User: The target is HxsD, a His-Xaa-Ser system protein from Pseudomonas: MNWPVIMHVCEAAYPLGVVQRAAYSLADTLAIEVSVETGQVKLSIFPSQDQLTLPSARVRPLVMHHLNDFALRNHINRETAGLREVLARAALTGCGLPQ

The starting nanobody, numbered sequentially, is: QVQLQESGGGLVMTGGSLRLSCAVSGRTDSIYNIAWFRQAPGKEREFVSGMIWNVFFKYSADSVKDRFTISRDKTKNTVYLQMNSLKPEDTAVYYCAATSDGDSDNPPSSTSWDYWGQGTQVTVSS

Backbone model:
């Protein structure tokens, strides 16, 4: 398989911040260049090292695994933000939950 | 605190090339993203090209992706924008910006960036 490996992902599912975090987690293995377009993120993926042992055929599954992991973490953080605010307010007002 | 100082702007003919520099000083260990923005007269400031400070991740506006290249000299705290095949519509004040925040819009919005340089003028003549 030839480099670079090209991937396109939907920005709605994988916001640029998610792509950045995934790329950061893979930085020892892969170097990533992104073209930022409305609604779409194009990834051009290169080896970070001259002698990468990872076959290029395994690059897409690896990158998708990391993207999905950080997309899930991002989704969970948004879903729990309201609960954290409620708990903080309860602590400040002295209105805790019944034990 | 992070300070940014741009240089390398000037007048260039259509089809020409120019390299902008951004000298970075202060608390550089707090930087997550660094990028170039530009503002043409009468227009809003727009994203051009950016990178993560400490790892190889680059991102560029589609309109410049084949012509402009962002890079960093790791031995100097200096970021560059290599601009090739310049067009009159590239005429603008170019700003270097940095943020500690890893959350980015698509395209990145200027309103979420913490630190800015004073800008350098690039003029592309016909």
């Amino acid at each position: 398989m030839n480099w670079p490996v090209i991937m396109h992902v939907c920005e709605a599912a994988y916001p640029l911040g998610v792509v950045q975090r995934a790329a950061y987690s893979l930085a020892d293995t892969l170097a990533i260049e992104v073209s930022v377009e409305t609604g779409q993120v194009k990834l051009s993926i290169f080896p970070s090292q001259d002698q990468l042992t990872l076959p290029s055929a395994r690059v897409r599954p690896l990158v998708m695994h990391h993207l999905n992991d950080f997309a899930l973490r991002n989704h969970i953080n948004r879903e729990t933000a309201g609960l954290r605010e409620v708990l903080a307010r309860a602590a400040l007002t002295g209105c805790g939950l019944p034990q | 605190q992070v300070q940014l100082q741009e240089s390398g702007g000037g007048l260039v003919m259509t089809g020409g090339s120019l390299r902008l520099s951004c000298a970075v000083s202060g608390r550089t260990d707090s930087i997550y993203n660094i990028a170039w923005f530009r503002q043409a007269p009468g227009k809003e400031r727009e994203f051009v090209s950016g990178m993560i400070w400490n790892v190889f991740f680059k991102y560029s506006a589609d309109s410049v992706k084949d012509r402009f290249t962002i890079s960093r000299d790791k031995t100097k705290n200096t970021v560059y924008l290599q601009m090739n095949s310049l067009k009159p519509e590239d005429t603008a004040v170019y700003y270097c910006a940095a943020t500690s925040d890893g959350d980015s819009d698509n395209p990145p919005s200027s309103t979420s960036w913490d630190y800015w340089g004073q800008g350098t003028q690039v003029t592309v003549s016909s």

Advisor: All structures and binding changes here are computed, reflecting how a model rates each variant's interface, and none is measured.

User: What does F56H/D105E/P108I do to the binder? Phe56 in CDR2 lies against target Ala31, Ile32 and Glu33. In CDR3, Asp105 grazes target Leu16 and Pro108 packs against it.

Advisor: It is predicted to stabilize the complex and becomes the parent sequence. His56 hydrogen-bonds to target Glu33, while Ile108 makes only light contact. The longer Glu105 forms a salt bridge with target Arg78, a hydrogen bond to Asn74 and a backbone bond with Gly17. These polar links probably help, though no mutation is isolated.

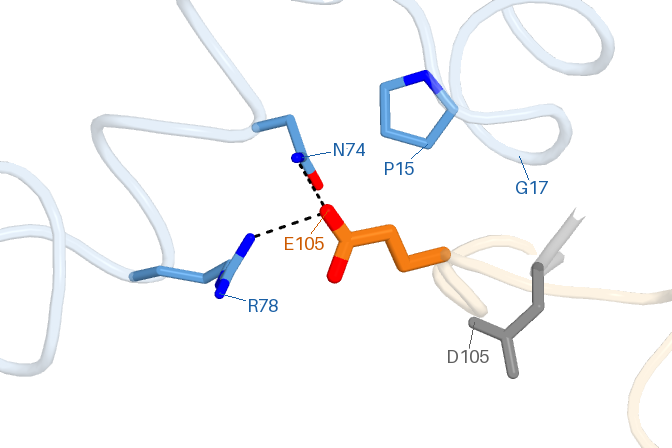
D105E near target Gly17, Asn74 and Arg78, with the old side chain gray, the new one orange and the target blue. These views use one predicted model apiece and draw its polar contacts as dashes; the text goes by what most predictions agree on, which may be fewer bonds.

User: And E105N, at the residue making that salt bridge?

Advisor: It scores above the parent sequence and replaces it. Asn105 keeps the bonds to target Gly17 and Asn74, hydrogen-bonds to Arg21 and Arg78, and rests on Pro15. A compact amide, both donor and acceptor, seems to suit this site better than a charge.

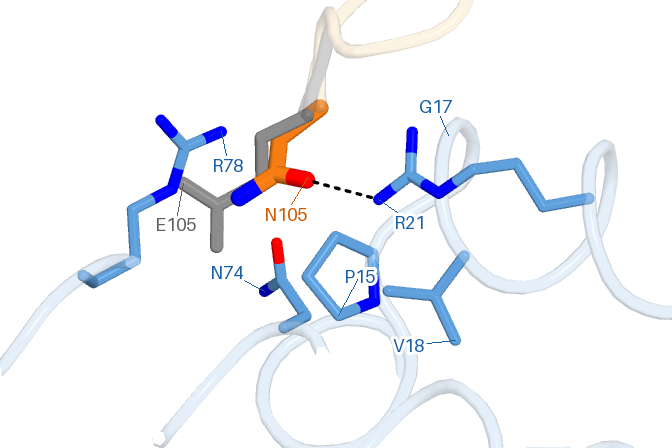
E105N among target Pro15, Gly17, Arg21, Asn74 and Arg78.

User: What about Y32H/N105T? Tyr32 in CDR1 touches target Gln20 and Tyr24, and Asn105 holds that polar network.

Advisor: The variant is predicted to bind more weakly and is set aside. His32 retains only target Tyr24, and Thr105 just brushes Gly17. Binder Gly102 and Ser104 also lose their backbone bonds to target Arg21, suggesting that the short, branched threonine cannot anchor the loop.

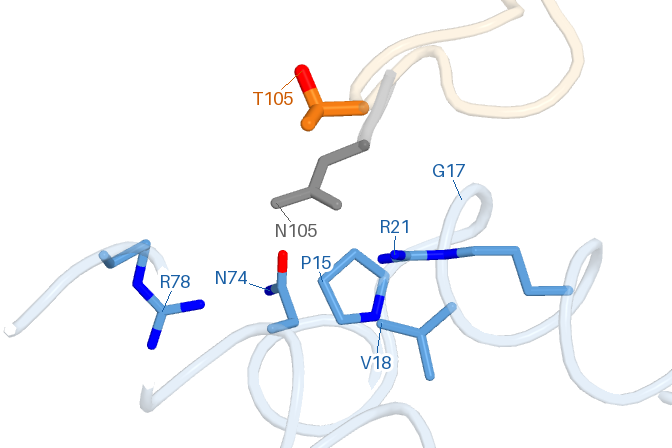
N105T near target Gly17, Arg21, Asn74 and Arg78.

User: How does V55G/H56R/N105F fare? Val55 in CDR2 sits on target Tyr24 and Ala27, His56 bonds to Glu33, and Asn105 to Asn74 and both arginines.

Advisor: It is far less likely to bind, by the model, and is dropped. No reliable pose emerges. Glycine removes a hydrophobic side chain and phenylalanine has no polar group, but the cause remains uncertain.

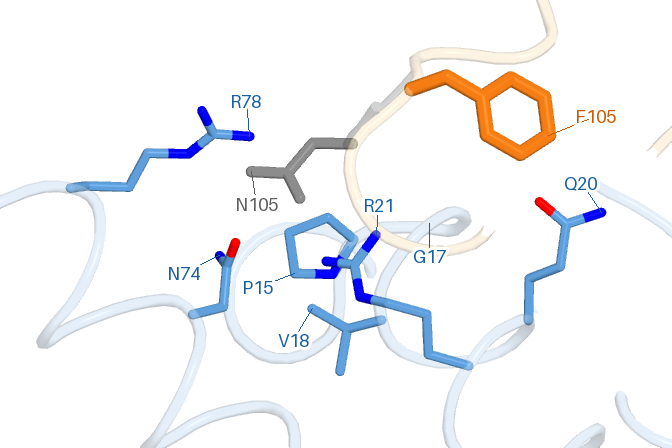
N105F laid onto the parent's pose near target Arg21, Asn74 and Arg78.

User: And Y32H/S104Q/N105D? Tyr32 and Asn105 sit as before, and Ser104's backbone bonds to target Arg21.

Advisor: This scores far below the parent sequence, which stays. His32 again touches only target Tyr24, and Gln104 makes glancing contacts. Asp105 forms a salt bridge with target Arg21 but loses the rest of the network, which one charge pair apparently cannot replace.

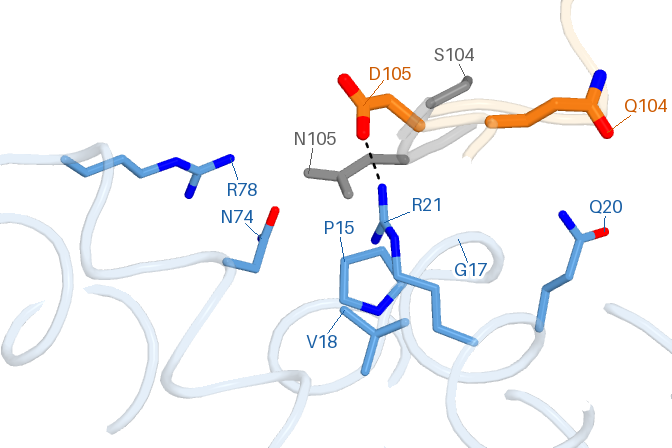
N105D and S104Q near target Gly17, Gln20 and Arg21.

User: What happens with N33I/V55G/D101K? Asn33 in CDR1 hydrogen-bonds to target Gln20, Val55 covers Tyr24 and Ala27, and Asp101 in CDR3 has no consistent partner.

Advisor: The mutations are predicted to be strongly deleterious and are discarded. The model finds no dependable placement. Both variants with V55G behave this way, hinting that the target helix needs a side chain there, although each carries other mutations.

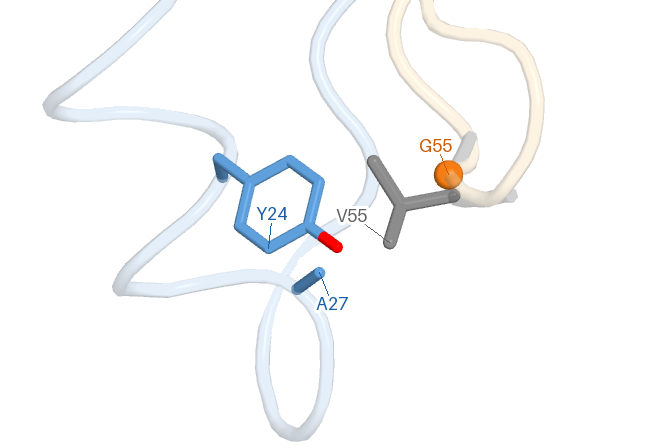
V55G laid onto the parent's pose beside target Tyr24 and Ala27.

User: What of K58H/Y59S in CDR2? Lys58 pairs its backbone with target Ile32 and Val34, and Tyr59 packs against Leu16 and Val34.

Advisor: Binding is predicted to be much weaker, so neither is kept. The pose is too uncertain to read, but serine plausibly leaves that hydrophobic patch uncovered.

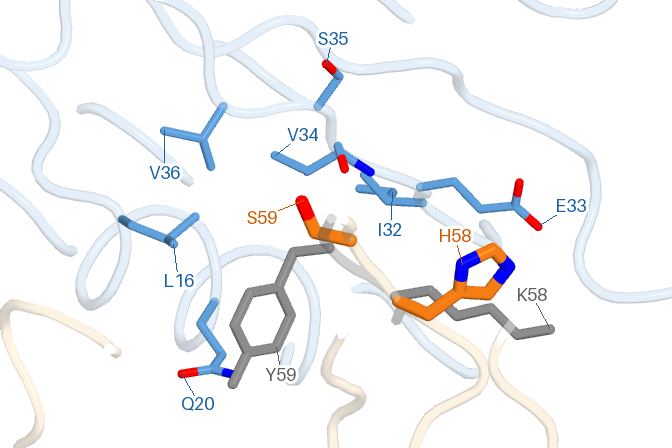
Y59S and K58H laid onto the parent's pose near target Leu16, Ile32 and Val34.

User: And Y59G alone, at the same contact with target Leu16 and Val34?

Advisor: It is predicted to destabilize the complex and is not retained. Gly59 only skims target Val34, and binder Phe57 loses touch with target Val19. The ring probably supplies packing and supports its neighbor.

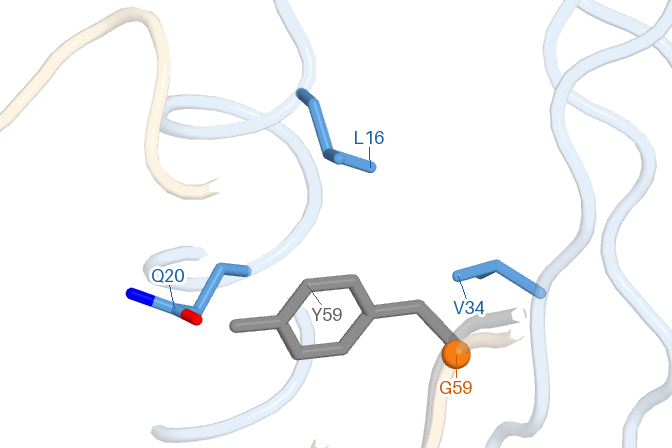
Y59G near target Leu16, Gln20 and Val34.

User: How about Y59F/D103S/N105R? Tyr59 covers that patch, Asp103's backbone bonds to target Arg78, and Asn105 holds its network.

Advisor: The parent sequence stays, as this variant scores far below it. Phe59 preserves the packing, but Ser103 and Arg105 hardly reach the target. A long cation near target Arg21 and Arg78 is a likely problem.

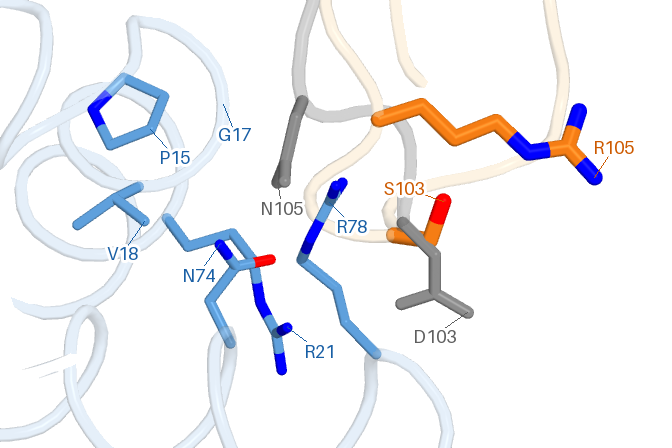
N105R and D103S near target Gly17, Arg21 and Arg78.

User: And N33S/H56F/D103Y? Asn33 bonds to target Gln20, His56 to Ile32 and Glu33, and Asp103 to Arg78.

Advisor: By the model it is much less likely to bind, and it is rejected. Ser33 has no lasting contact, Phe56 packs without either bond, and Tyr103 leans on target Arg21. Polar links vanish at all three positions, which may explain the drop.

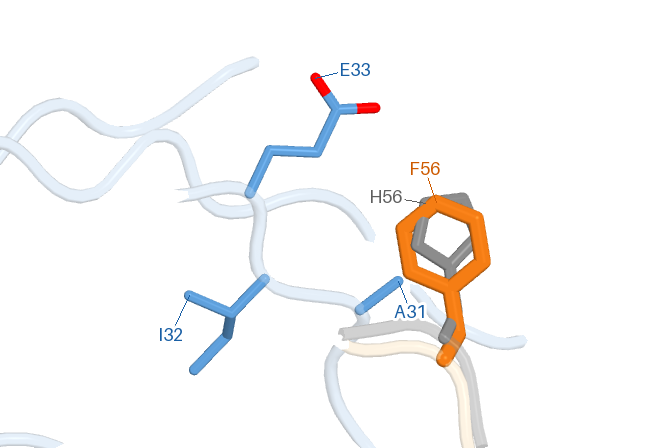
H56F beside target Ala31, Ile32 and Glu33.

User: What does V55I/I108T do? Val55 rests on target Tyr24 and Ala27, while Ile108 grazes Leu16.

Advisor: It is predicted to be beneficial and becomes the parent sequence. Ile55 keeps the same partners, and Thr108 lightly touches target Leu16 and Val36. Isoleucine may cover the helix more fully, but the contacts do not clearly explain the gain.

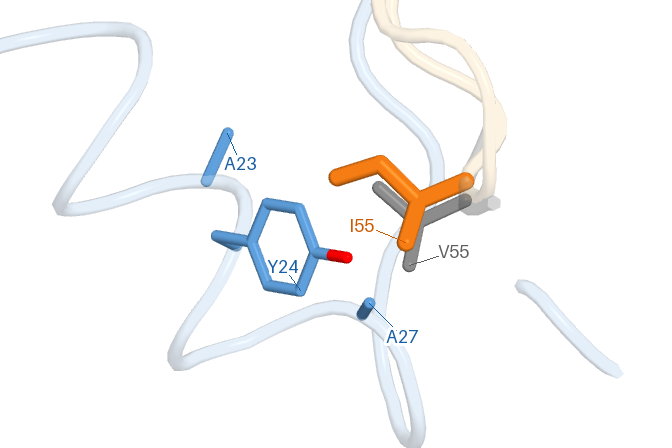
V55I beside target Ala23, Tyr24 and Ala27.

User: And K58L? Lys58 engages target Ile32 and Val34 through its backbone.

Advisor: This variant is predicted to bind more tightly and is carried forward. Leu58 preserves the pairing and adds packing against target Glu33. Its nonpolar side chain probably covers the glutamate's carbon stem, where lysine formed no salt bridge.

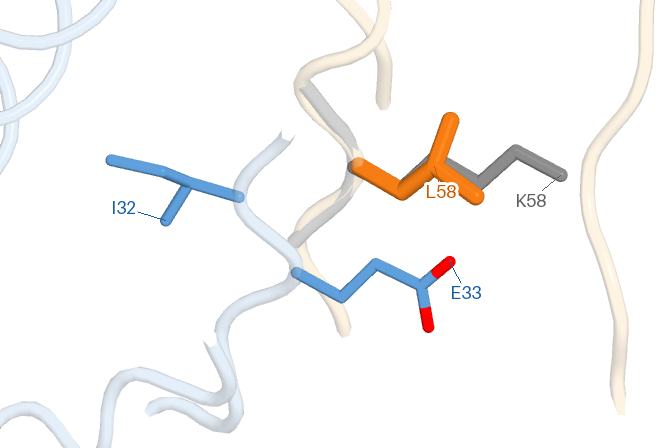
K58L beside target Ile32 and Glu33.

User: What about N33Y/T108S? Asn33 bonds to target Gln20, and Thr108 now rests on Val36.

Advisor: The pair is predicted to destabilize the complex greatly and is dropped. Tyr33 still bonds to target Gln20, but Ser108 loses Val36, and binder Gly102 and Ser104 release target Arg21. The bulky ring may displace CDR3, or threonine's methyl may be missed.

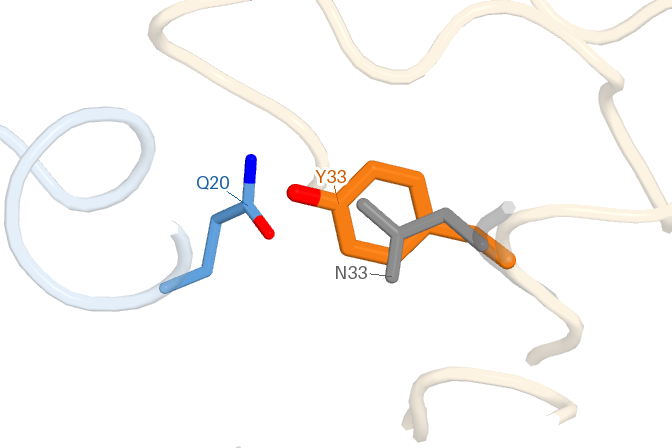
N33Y beside target Gln20.

User: And Y32A/Y59L? Tyr32 lies on target Tyr24, while Tyr59 covers Leu16 and Val34 and now bonds to Gln20.

Advisor: It scores far below the parent sequence and is discarded. Ala32 loses its contact, and Leu59 packs but cannot bond to target Gln20. Binder Ser60 also loses its backbone bond with target Val36, suggesting that removing both rings loosens the wider interface.

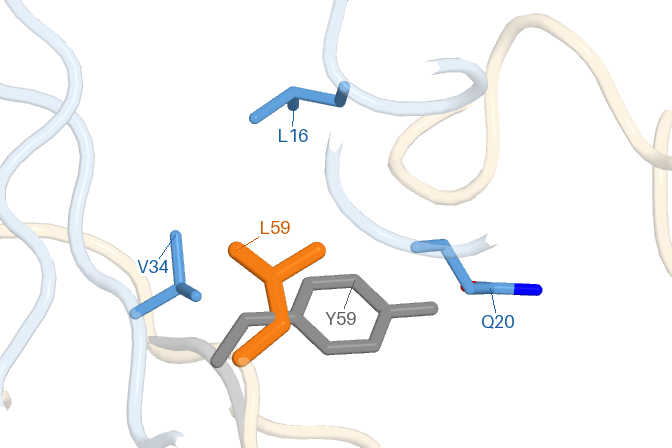
Y59L near target Leu16, Gln20 and Val34.

User: How does Y59M/S104D/P107L fare? Tyr59 sits as before, Ser104 bonds to target Arg21, and Pro107 in CDR3 packs against Leu16 and Gln20.

Advisor: It is predicted to be deleterious, leaving the parent sequence in place. Met59 and Asp104 make only faint contacts, Leu107 keeps just target Leu16, and binder Asn105 loses its bond with target Gly17. Replacing a ring and a rigid proline may unsettle both loops.

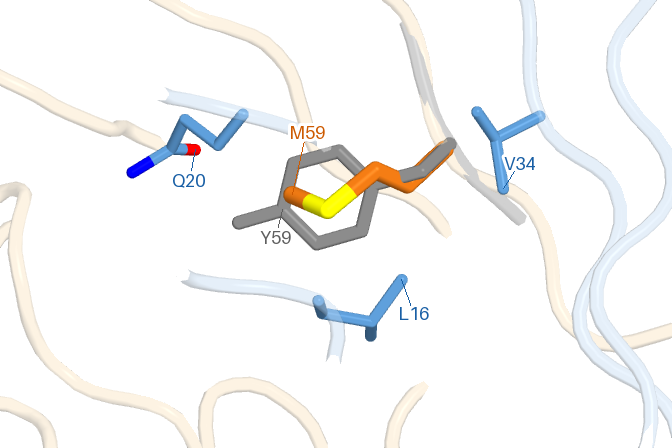
Y59M near target Leu16, Gln20 and Val34.

User: And N33D/I52L/S104R? Asn33 bonds to target Gln20, Ile52 in CDR2 packs against Gln20 and Tyr24, and Ser104's backbone bonds to Arg21.

Advisor: The variant is predicted to stabilize the complex and is kept. Asp33 and Leu52 preserve their contacts, Arg104 adds a hydrogen bond to target Gln20, and binder Ile55 now reaches target Ala23. These additions may help, though the credit cannot be divided.

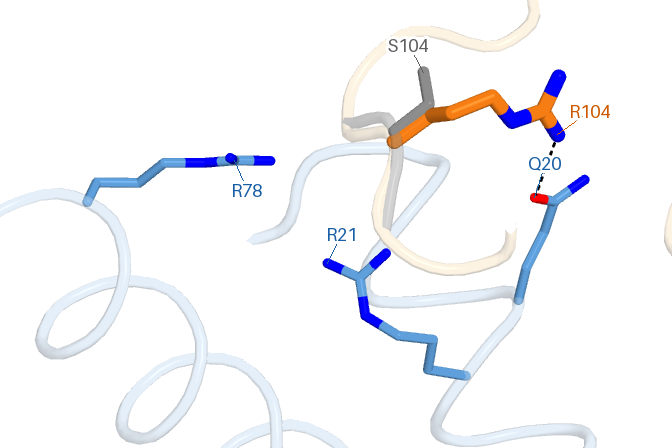
S104R near target Gln20, Arg21 and Arg78.

User: Which design is best overall?

Advisor: That last variant, which scores far above the start and has a confidently predicted interface: QVQLQESGGGLVMTGGSLRLSCAVSGRTDSIYDIAWFRQAPGKEREFVSGMLWNIHFLYSADSVKDRFTISRDKTKNTVYLQMNSLKPEDTAVYYCAATSDGDRNNPTSSTSWDYWGQGTQVTVSS

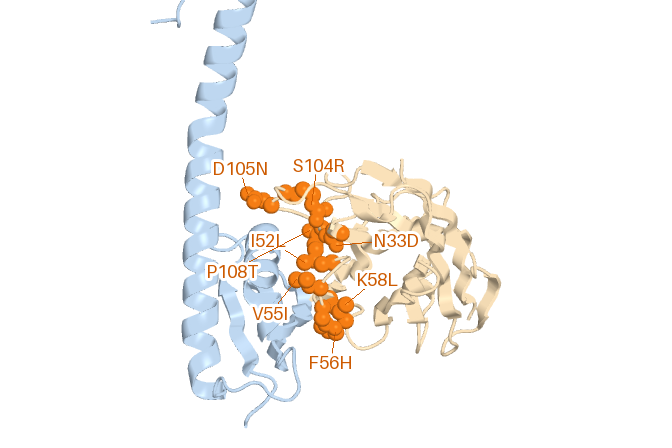
The final complex, target pale blue and binder pale orange, with side chains that differ from the start as orange spheres.

User: What does this target want from a binder?

Advisor: The predictions favor backbone pairing between binder residues 56 to 62 and the target strand from Ile32 to Val36, with His56 and Leu58 meeting target Glu33. Binder Phe57 and Tyr59 cover the hydrophobic patch around target Leu16 and Val34, while aromatic Tyr32 and aliphatic Leu52 and Ile55 pack around target Tyr24.

The polar side favors hydrogen bonds: binder Asp33 and Arg104 to target Gln20, the CDR3 backbone to Arg21, and Asn105 to Gly17, Arg21, Asn74 and Arg78. Single mutations support Asn105, Leu58 and Tyr59 most directly. The predictions disfavor losing the ring at 59 or replacing Asn105 and, less certainly, glycine at 55, a smaller residue at 32 or a bulky one at 33.